# A minibinder for a MoaD/ThiS family protein, mutant by mutant

The starting design is an 88-residue minibinder that lays its second and third helices across strands and loops of its target, a MoaD/ThiS family protein from Bacteroidota.

Target: MGRANVIINFVKINHKAQMKINLTFFGKFRSLAENKTIEIQDETSLQSLINELKTIYPEIKNEDFLMMVNETFQNPKTVLNDGDKVSVISVVDGG

Starting design: SKREEREAAKRALRAALRRLRRKVRRALRDGKISEEFFRYLLRLITKFERAMLSVLDFADDDLEEAIRFVKRATASFIKSINEQIAAQ

Co-folded model of the target and the binder:
Amino acid sequence: MGRANVIINFVKINHKAQMKINLTFFGKFRSLAENKTIEIQDETSLQSLINELKTIYPEIKNEDFLMMVNETFQNPKTVLNDGDKVSVISVVDGG
Amino acid sequence: SKREEREAAKRALRAALRRLRRKVRRALRDGKISEEFFRYLLRLITKFERAMLSVLDFADDDLEEAIRFVKRATASFIKSINEQIAAQ
């Protein structure tokens, strides 16, 4: 029961990977921060990212905004993938 | 000019979302969705519209890229709404 069993157990131990997300800001948020790559924990949901962004950027905390993932509309429970492009879009007030 | 391109993109956006709202109203009328889900979809469409108008209004040197983003995002959003209706 040699090396194969050891390798399988070793792989199981290291599940806390990070992934890279590309943030892009649109609308009035364009001046808040330059577009950038951030590192977040693997298996982070879009909603968790939203909550974290509100902490990092207090300017958006009290604003209405929309999130897109890879230029598509996604459920906030969607789990993000490495290399995803996430767009943070300000919402203009209605008339 | 940029002003004319921006306004044309807004008109296209509004026209596409007007068609989508008509489809959503038809789905309610045909009994395919509840009144609660109907109101949710209309609120979502309005929020999306305001977000896309924000993209177009604040773009300047990047207006061409903003217009391409809005077109692709709108197509994806319409597909998402159609799928949500069909799942009812």

The binder's Ala51, Met52 and Phe69 cover a hydrophobic patch that includes target Phe26, Leu66 and Ile89. Around it, binder Lys47, Asp62 and Arg72 form salt bridges with target Asp64, Arg30 and Glu71, respectively.

All structures and effects described here are computed predictions, not measurements. Each mutant is made from, and compared with, the best design so far, called the incumbent.

## S54A

Is S54A an upgrade over the incumbent? No, it is a predicted downgrade. On helix 2, Ser54 hydrogen-bonds to the backbone and side chain of target Ser90. Alanine rests against target Val92 but lacks the hydroxyl for those bonds, which probably explains the loss.

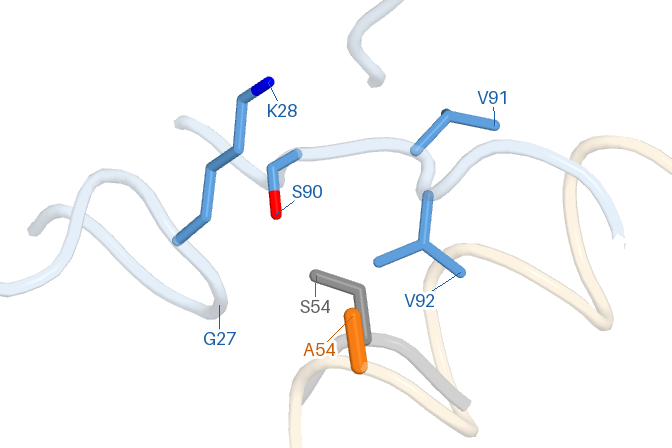
S54A beside target Ser90, Val91 and Val92, with the old side chain gray, the new one orange and target residues blue. Each close-up shows one of several predicted models, with close polar atoms joined by dashes; the text counts only contacts that most of the models share.

## F69N

Is it true that F69N makes the binder hold less well? Yes, predicted binding is far weaker. From helix 3, Phe69 lies against target Phe26, Glu71, Ser87 and Ile89. With asparagine, the binder cannot be placed reliably, suggesting that a small polar group is no substitute for the ring on this largely hydrophobic surface.

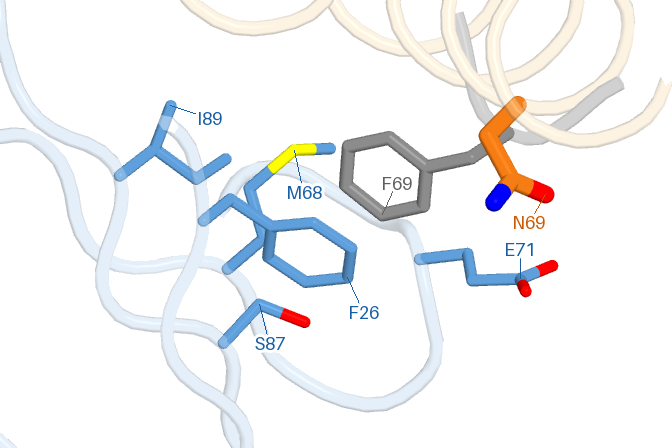
F69N with target Phe26, Glu71, Ser87 and Ile89.

## A73S

If the binder carried A73S, would binding strengthen? No, it is expected to stay about the same. Binder Ala73, on helix 3, only grazes target Met68 and Glu71. Serine does likewise, apparently too short to engage either.

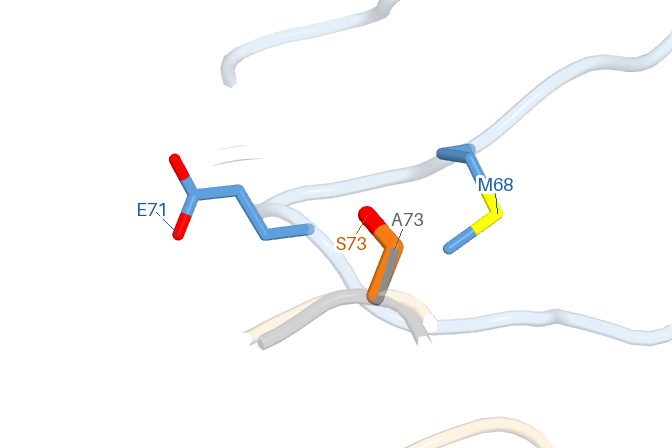
A73S near target Met68 and Glu71.

## S54D + F58H

What is the effect of S54D + F58H? Very unfavourable: modelled binding suffers greatly. On helix 2, His58 preserves Phe58's contacts with target Gly27, Lys28 and Arg30. Asp54 still bonds to the target's Ser90 side chain, but trades the Ser90 backbone for that of Lys28. That rearrangement is a plausible cause, though this mutant cannot separate the replacements.

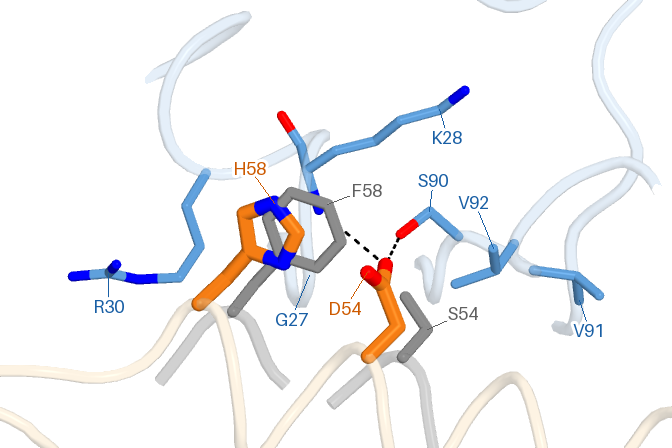
S54D + F58H with target Gly27, Lys28, Arg30 and Ser90.

## M52Y

Where does M52Y land relative to the incumbent? Far below it in predicted binding. Met52, on helix 2, touches target Ile89, and tyrosine reaches Met68 as well. The added contact does not explain the drop; perhaps a rigid ring fits less comfortably than flexible methionine.

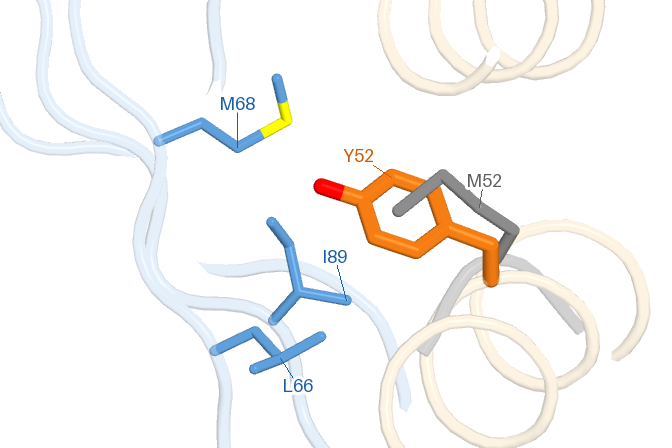
M52Y beside target Leu66, Met68 and Ile89.

## M52L + F58E

Does M52L + F58E reduce the binder's hold? Yes, the predicted hold is reduced. Leu52 loses steady contact with target Ile89, and Glu58 no longer lies against target Lys28. Binder Lys47 also loses its bonds to target Asp64 and Phe65. Either replacement could be responsible.

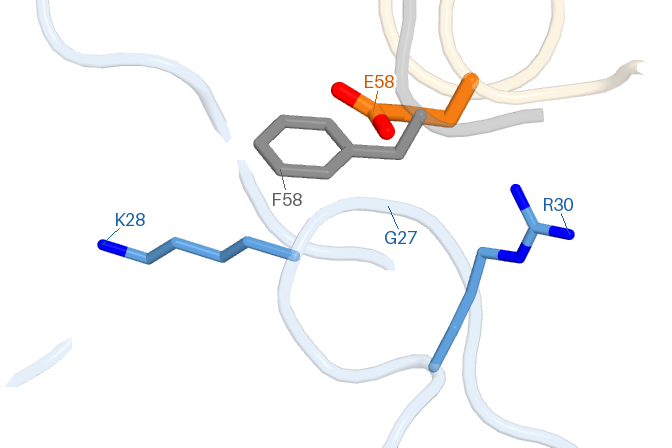
F58E with target Gly27, Lys28 and Arg30.

## K47E + F77L

Is K47E + F77L an upgrade? No, it is a large computed downgrade. On helix 2, Lys47 pairs with target Asp64 and hydrogen-bonds to the target's Phe65 backbone. Glutamate does neither and carries the same charge as Asp64. Leu77, on helix 3, maintains contact with target Phe73, so the charge reversal is the likelier cause, although it is not tested alone.

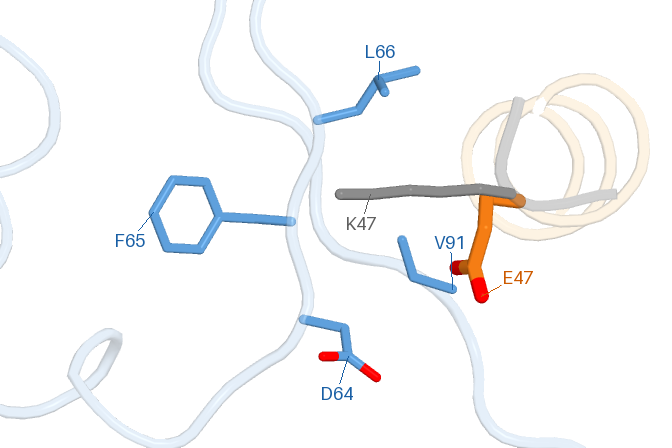
K47E near target Asp64, Phe65 and Val91.

## M52H

True or false: with M52H, the binder falls short of the incumbent? True, it is predicted to bind less well. Histidine still meets target Ile89, but binder Phe48 slips from target Leu66, and binder Ser76 loses its bond to the target's Phe73 backbone. A polar ring may suit this hydrophobic spot less well than methionine.

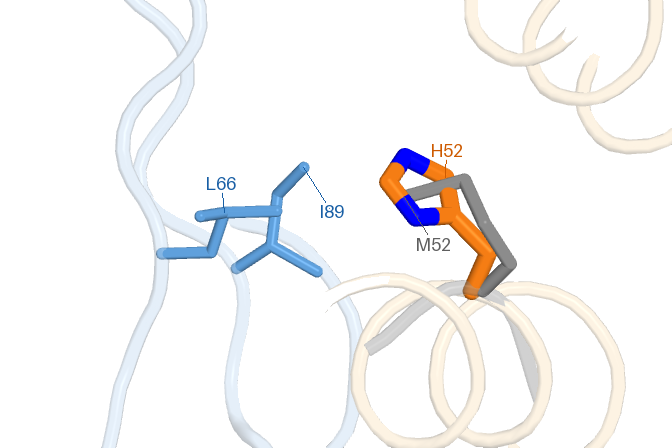
M52H beside target Leu66 and Ile89.

## F58W + F69I

Would F58W + F69I make binding stronger? No, it is expected to weaken instead. Trp58 retains the old ring's contacts, whereas Ile69 keeps target Phe26 and Glu71 but misses Ser87 and Ile89. Reduced coverage at binder position 69 would agree with F69N, but the bulkier tryptophan may also contribute.

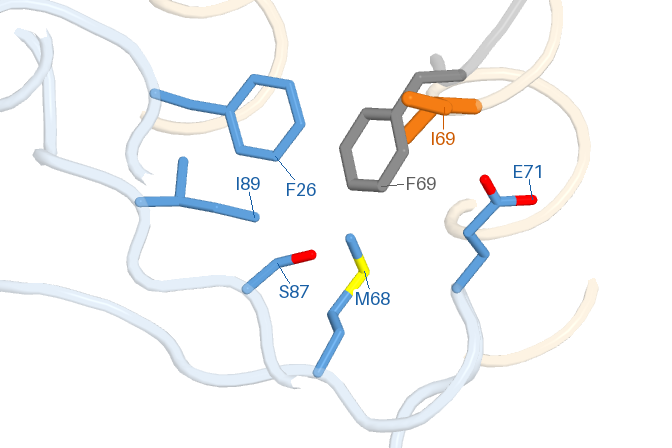
F69I with target Phe26, Glu71, Ser87 and Ile89.

## F58D

How does F58D affect binding? Very unfavourably, according to the prediction. Aspartate keeps the contacts with target Gly27 and Arg30, but exchanges packing against Lys28 for a hydrogen bond to its backbone. Binder Lys47 also loses its salt bridge. This target loop seems to prefer a broad ring to a small, charged group.

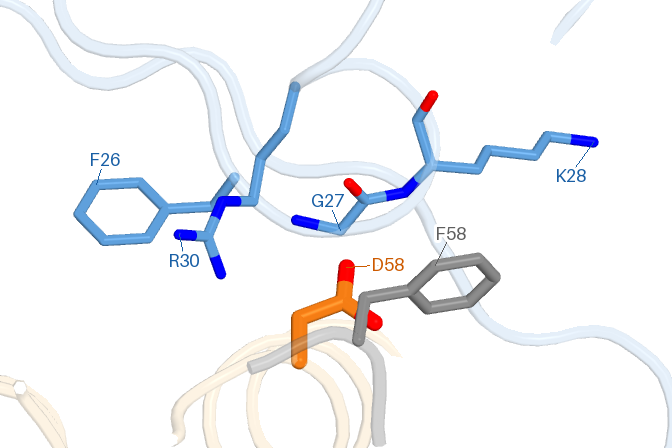
F58D beside target Gly27, Lys28 and Arg30.

## S80Q

Where does S80Q stand against the incumbent? Above it in computed binding, so it becomes the incumbent. Ser80, on helix 3, simply touches target Phe73. Glutamine also reaches target Thr72 and hydrogen-bonds to the Phe73 backbone, while binder Ser76 shifts its own bond from there to the target's Glu71 backbone. Greater length with a polar tip probably accounts for the gain.

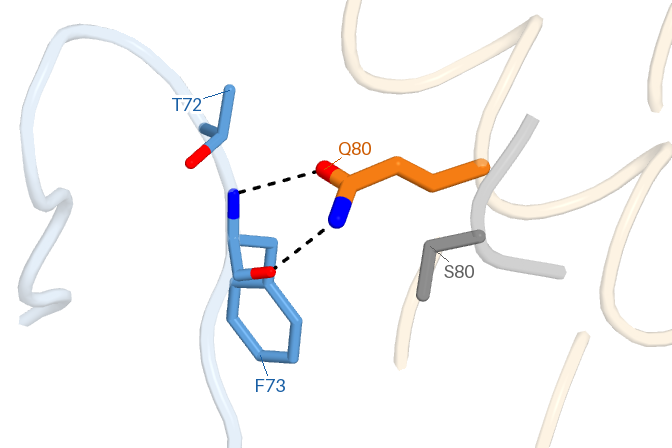
S80Q with target Thr72 and Phe73.

## A73L

Does A73L loosen the binder's hold? No, the modelled hold becomes firmer, and A73L joins S80Q in the incumbent. Binder Ala73 by now rests on target Met68, and leucine covers both Met68 and Glu71. Filling this space apparently outweighs the contacts that binder Val55 loses with target Phe26, and binder Phe69 with target Ser87 and Ile89.

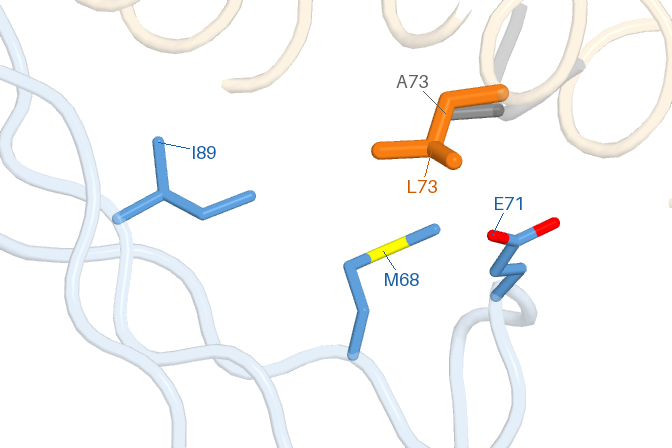
A73L near target Met68, Glu71 and Ile89.

## S54D

Is S54D by itself an upgrade? No, it is a steep predicted downgrade. Aspartate again swaps the target's Ser90 backbone for that of Lys28, while keeping the Ser90 side-chain bond. With alanine also faring poorly, the site seems to need a small, uncharged hydrogen-bonding group.

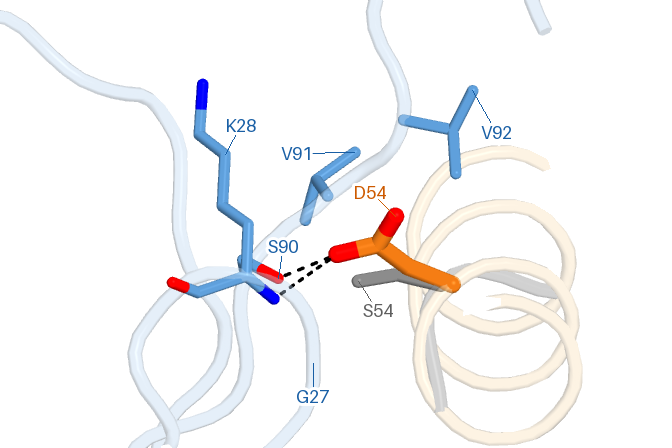
S54D with target Lys28, Ser90 and Val92.

## F48M

True or false: F48M leaves binding weaker? False, it is predicted to be about as good, and the incumbent stays. Phe48, on helix 2, now only brushes target Leu66 and Met68, and methionine just skims Leu66. So marginal a contact probably makes this hydrophobic exchange easy to tolerate.

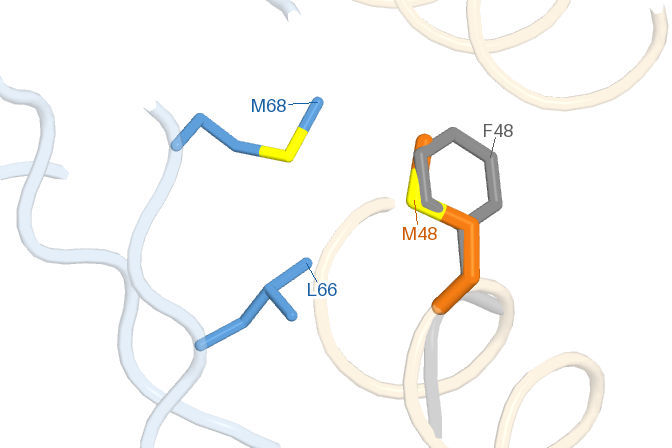
F48M beside target Leu66 and Met68.

## E65K + S76T

If the binder carried E65K + S76T, would it bind more strongly? Yes, it is expected to, and both helix 3 replacements enter the incumbent. Binder Glu65 has no lasting target contact, whereas Lys65 forms a salt bridge with target Glu34. Thr76 gives up serine's bond to the target's Glu71 backbone and makes only glancing contact. The new charge pair is the likelier benefit, but neither replacement is tested alone.

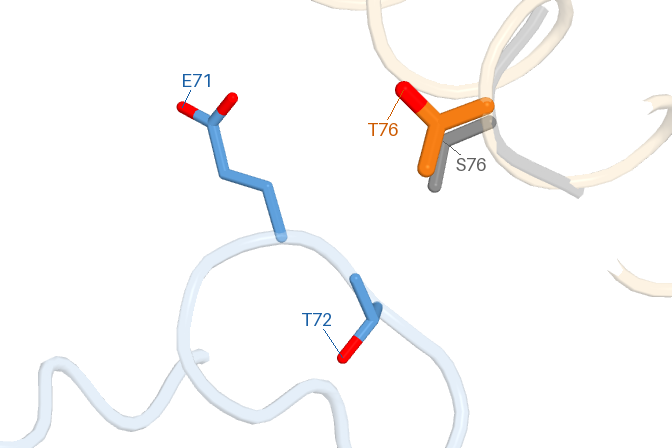
S76T near target Glu71 and Thr72.

## Q80F

What does Q80F do to binding? Predicted binding suffers badly. Phenylalanine still touches target Phe73, but loses Thr72 and cannot reproduce glutamine's hydrogen bond to the backbone. Binder Ser54 also loses its bond to the target's Ser90 side chain. Aromatic contact appears to be a poor exchange for the amide.

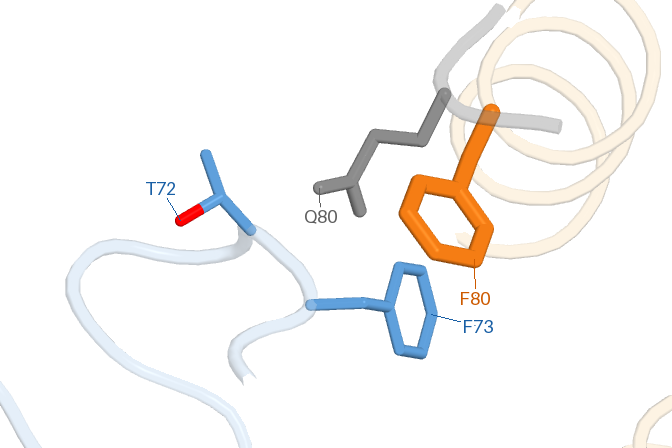
Q80F with target Thr72 and Phe73.

## Q80S + A87S

Where does Q80S + A87S land? Far below the incumbent in modelled binding. Ser80 scarcely reaches target Phe73, losing both the backbone bond and the Thr72 contact. Binder position 87, late in helix 3, has no steady target contact before or after. Given the earlier S80Q result, losing glutamine is the probable cause, though A87S may play a part.

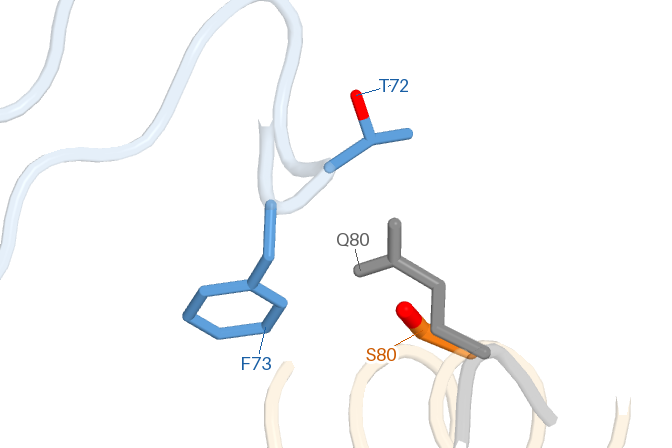
Q80S beside target Thr72 and Phe73.

## What this target wants

The best design carries E65K + A73L + S76T + S80Q. Its interface is confidently modelled, and it is predicted to bind far better than the start.

Final design: SKREEREAAKRALRAALRRLRRKVRRALRDGKISEEFFRYLLRLITKFERAMLSVLDFADDDLEKAIRFVKRLTATFIKQINEQIAAQ

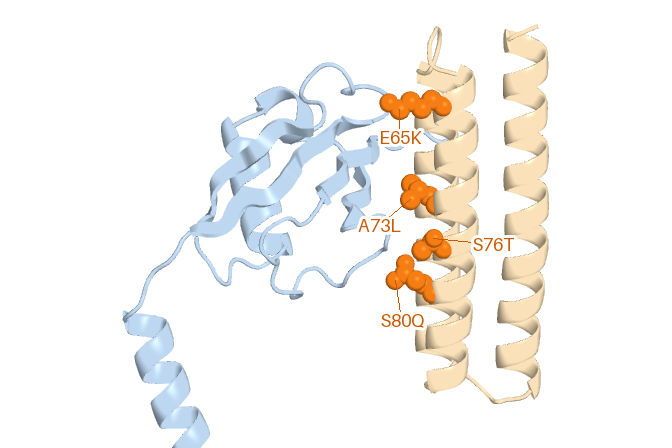
The final complex, with the target pale blue, the binder pale orange and the side chains changed from the start as orange spheres.

At the hydrophobic centre, the predictions favour flexible Met52 against target Ile89, aromatic Phe69 against target Phe26, and Leu73 filling the space beside target Met68. They also favour keeping the Phe58 ring over target Gly27 and Lys28.

Polar side chains do best when their reach fits the site: short Ser54 for target Ser90, and longer Gln80 for the target's Phe73 backbone. The preferred design also matches charges, pairing binder Lys47, Asp62, Lys65 and Arg72 with target Asp64, Arg30, Glu34 and Glu71, though none of these pairs is tested in isolation.

The predictions argue against alanine or aspartate at binder position 54, tyrosine or histidine at 52, aspartate at 58, asparagine at 69, phenylalanine at 80 and, probably, an acidic residue at 47.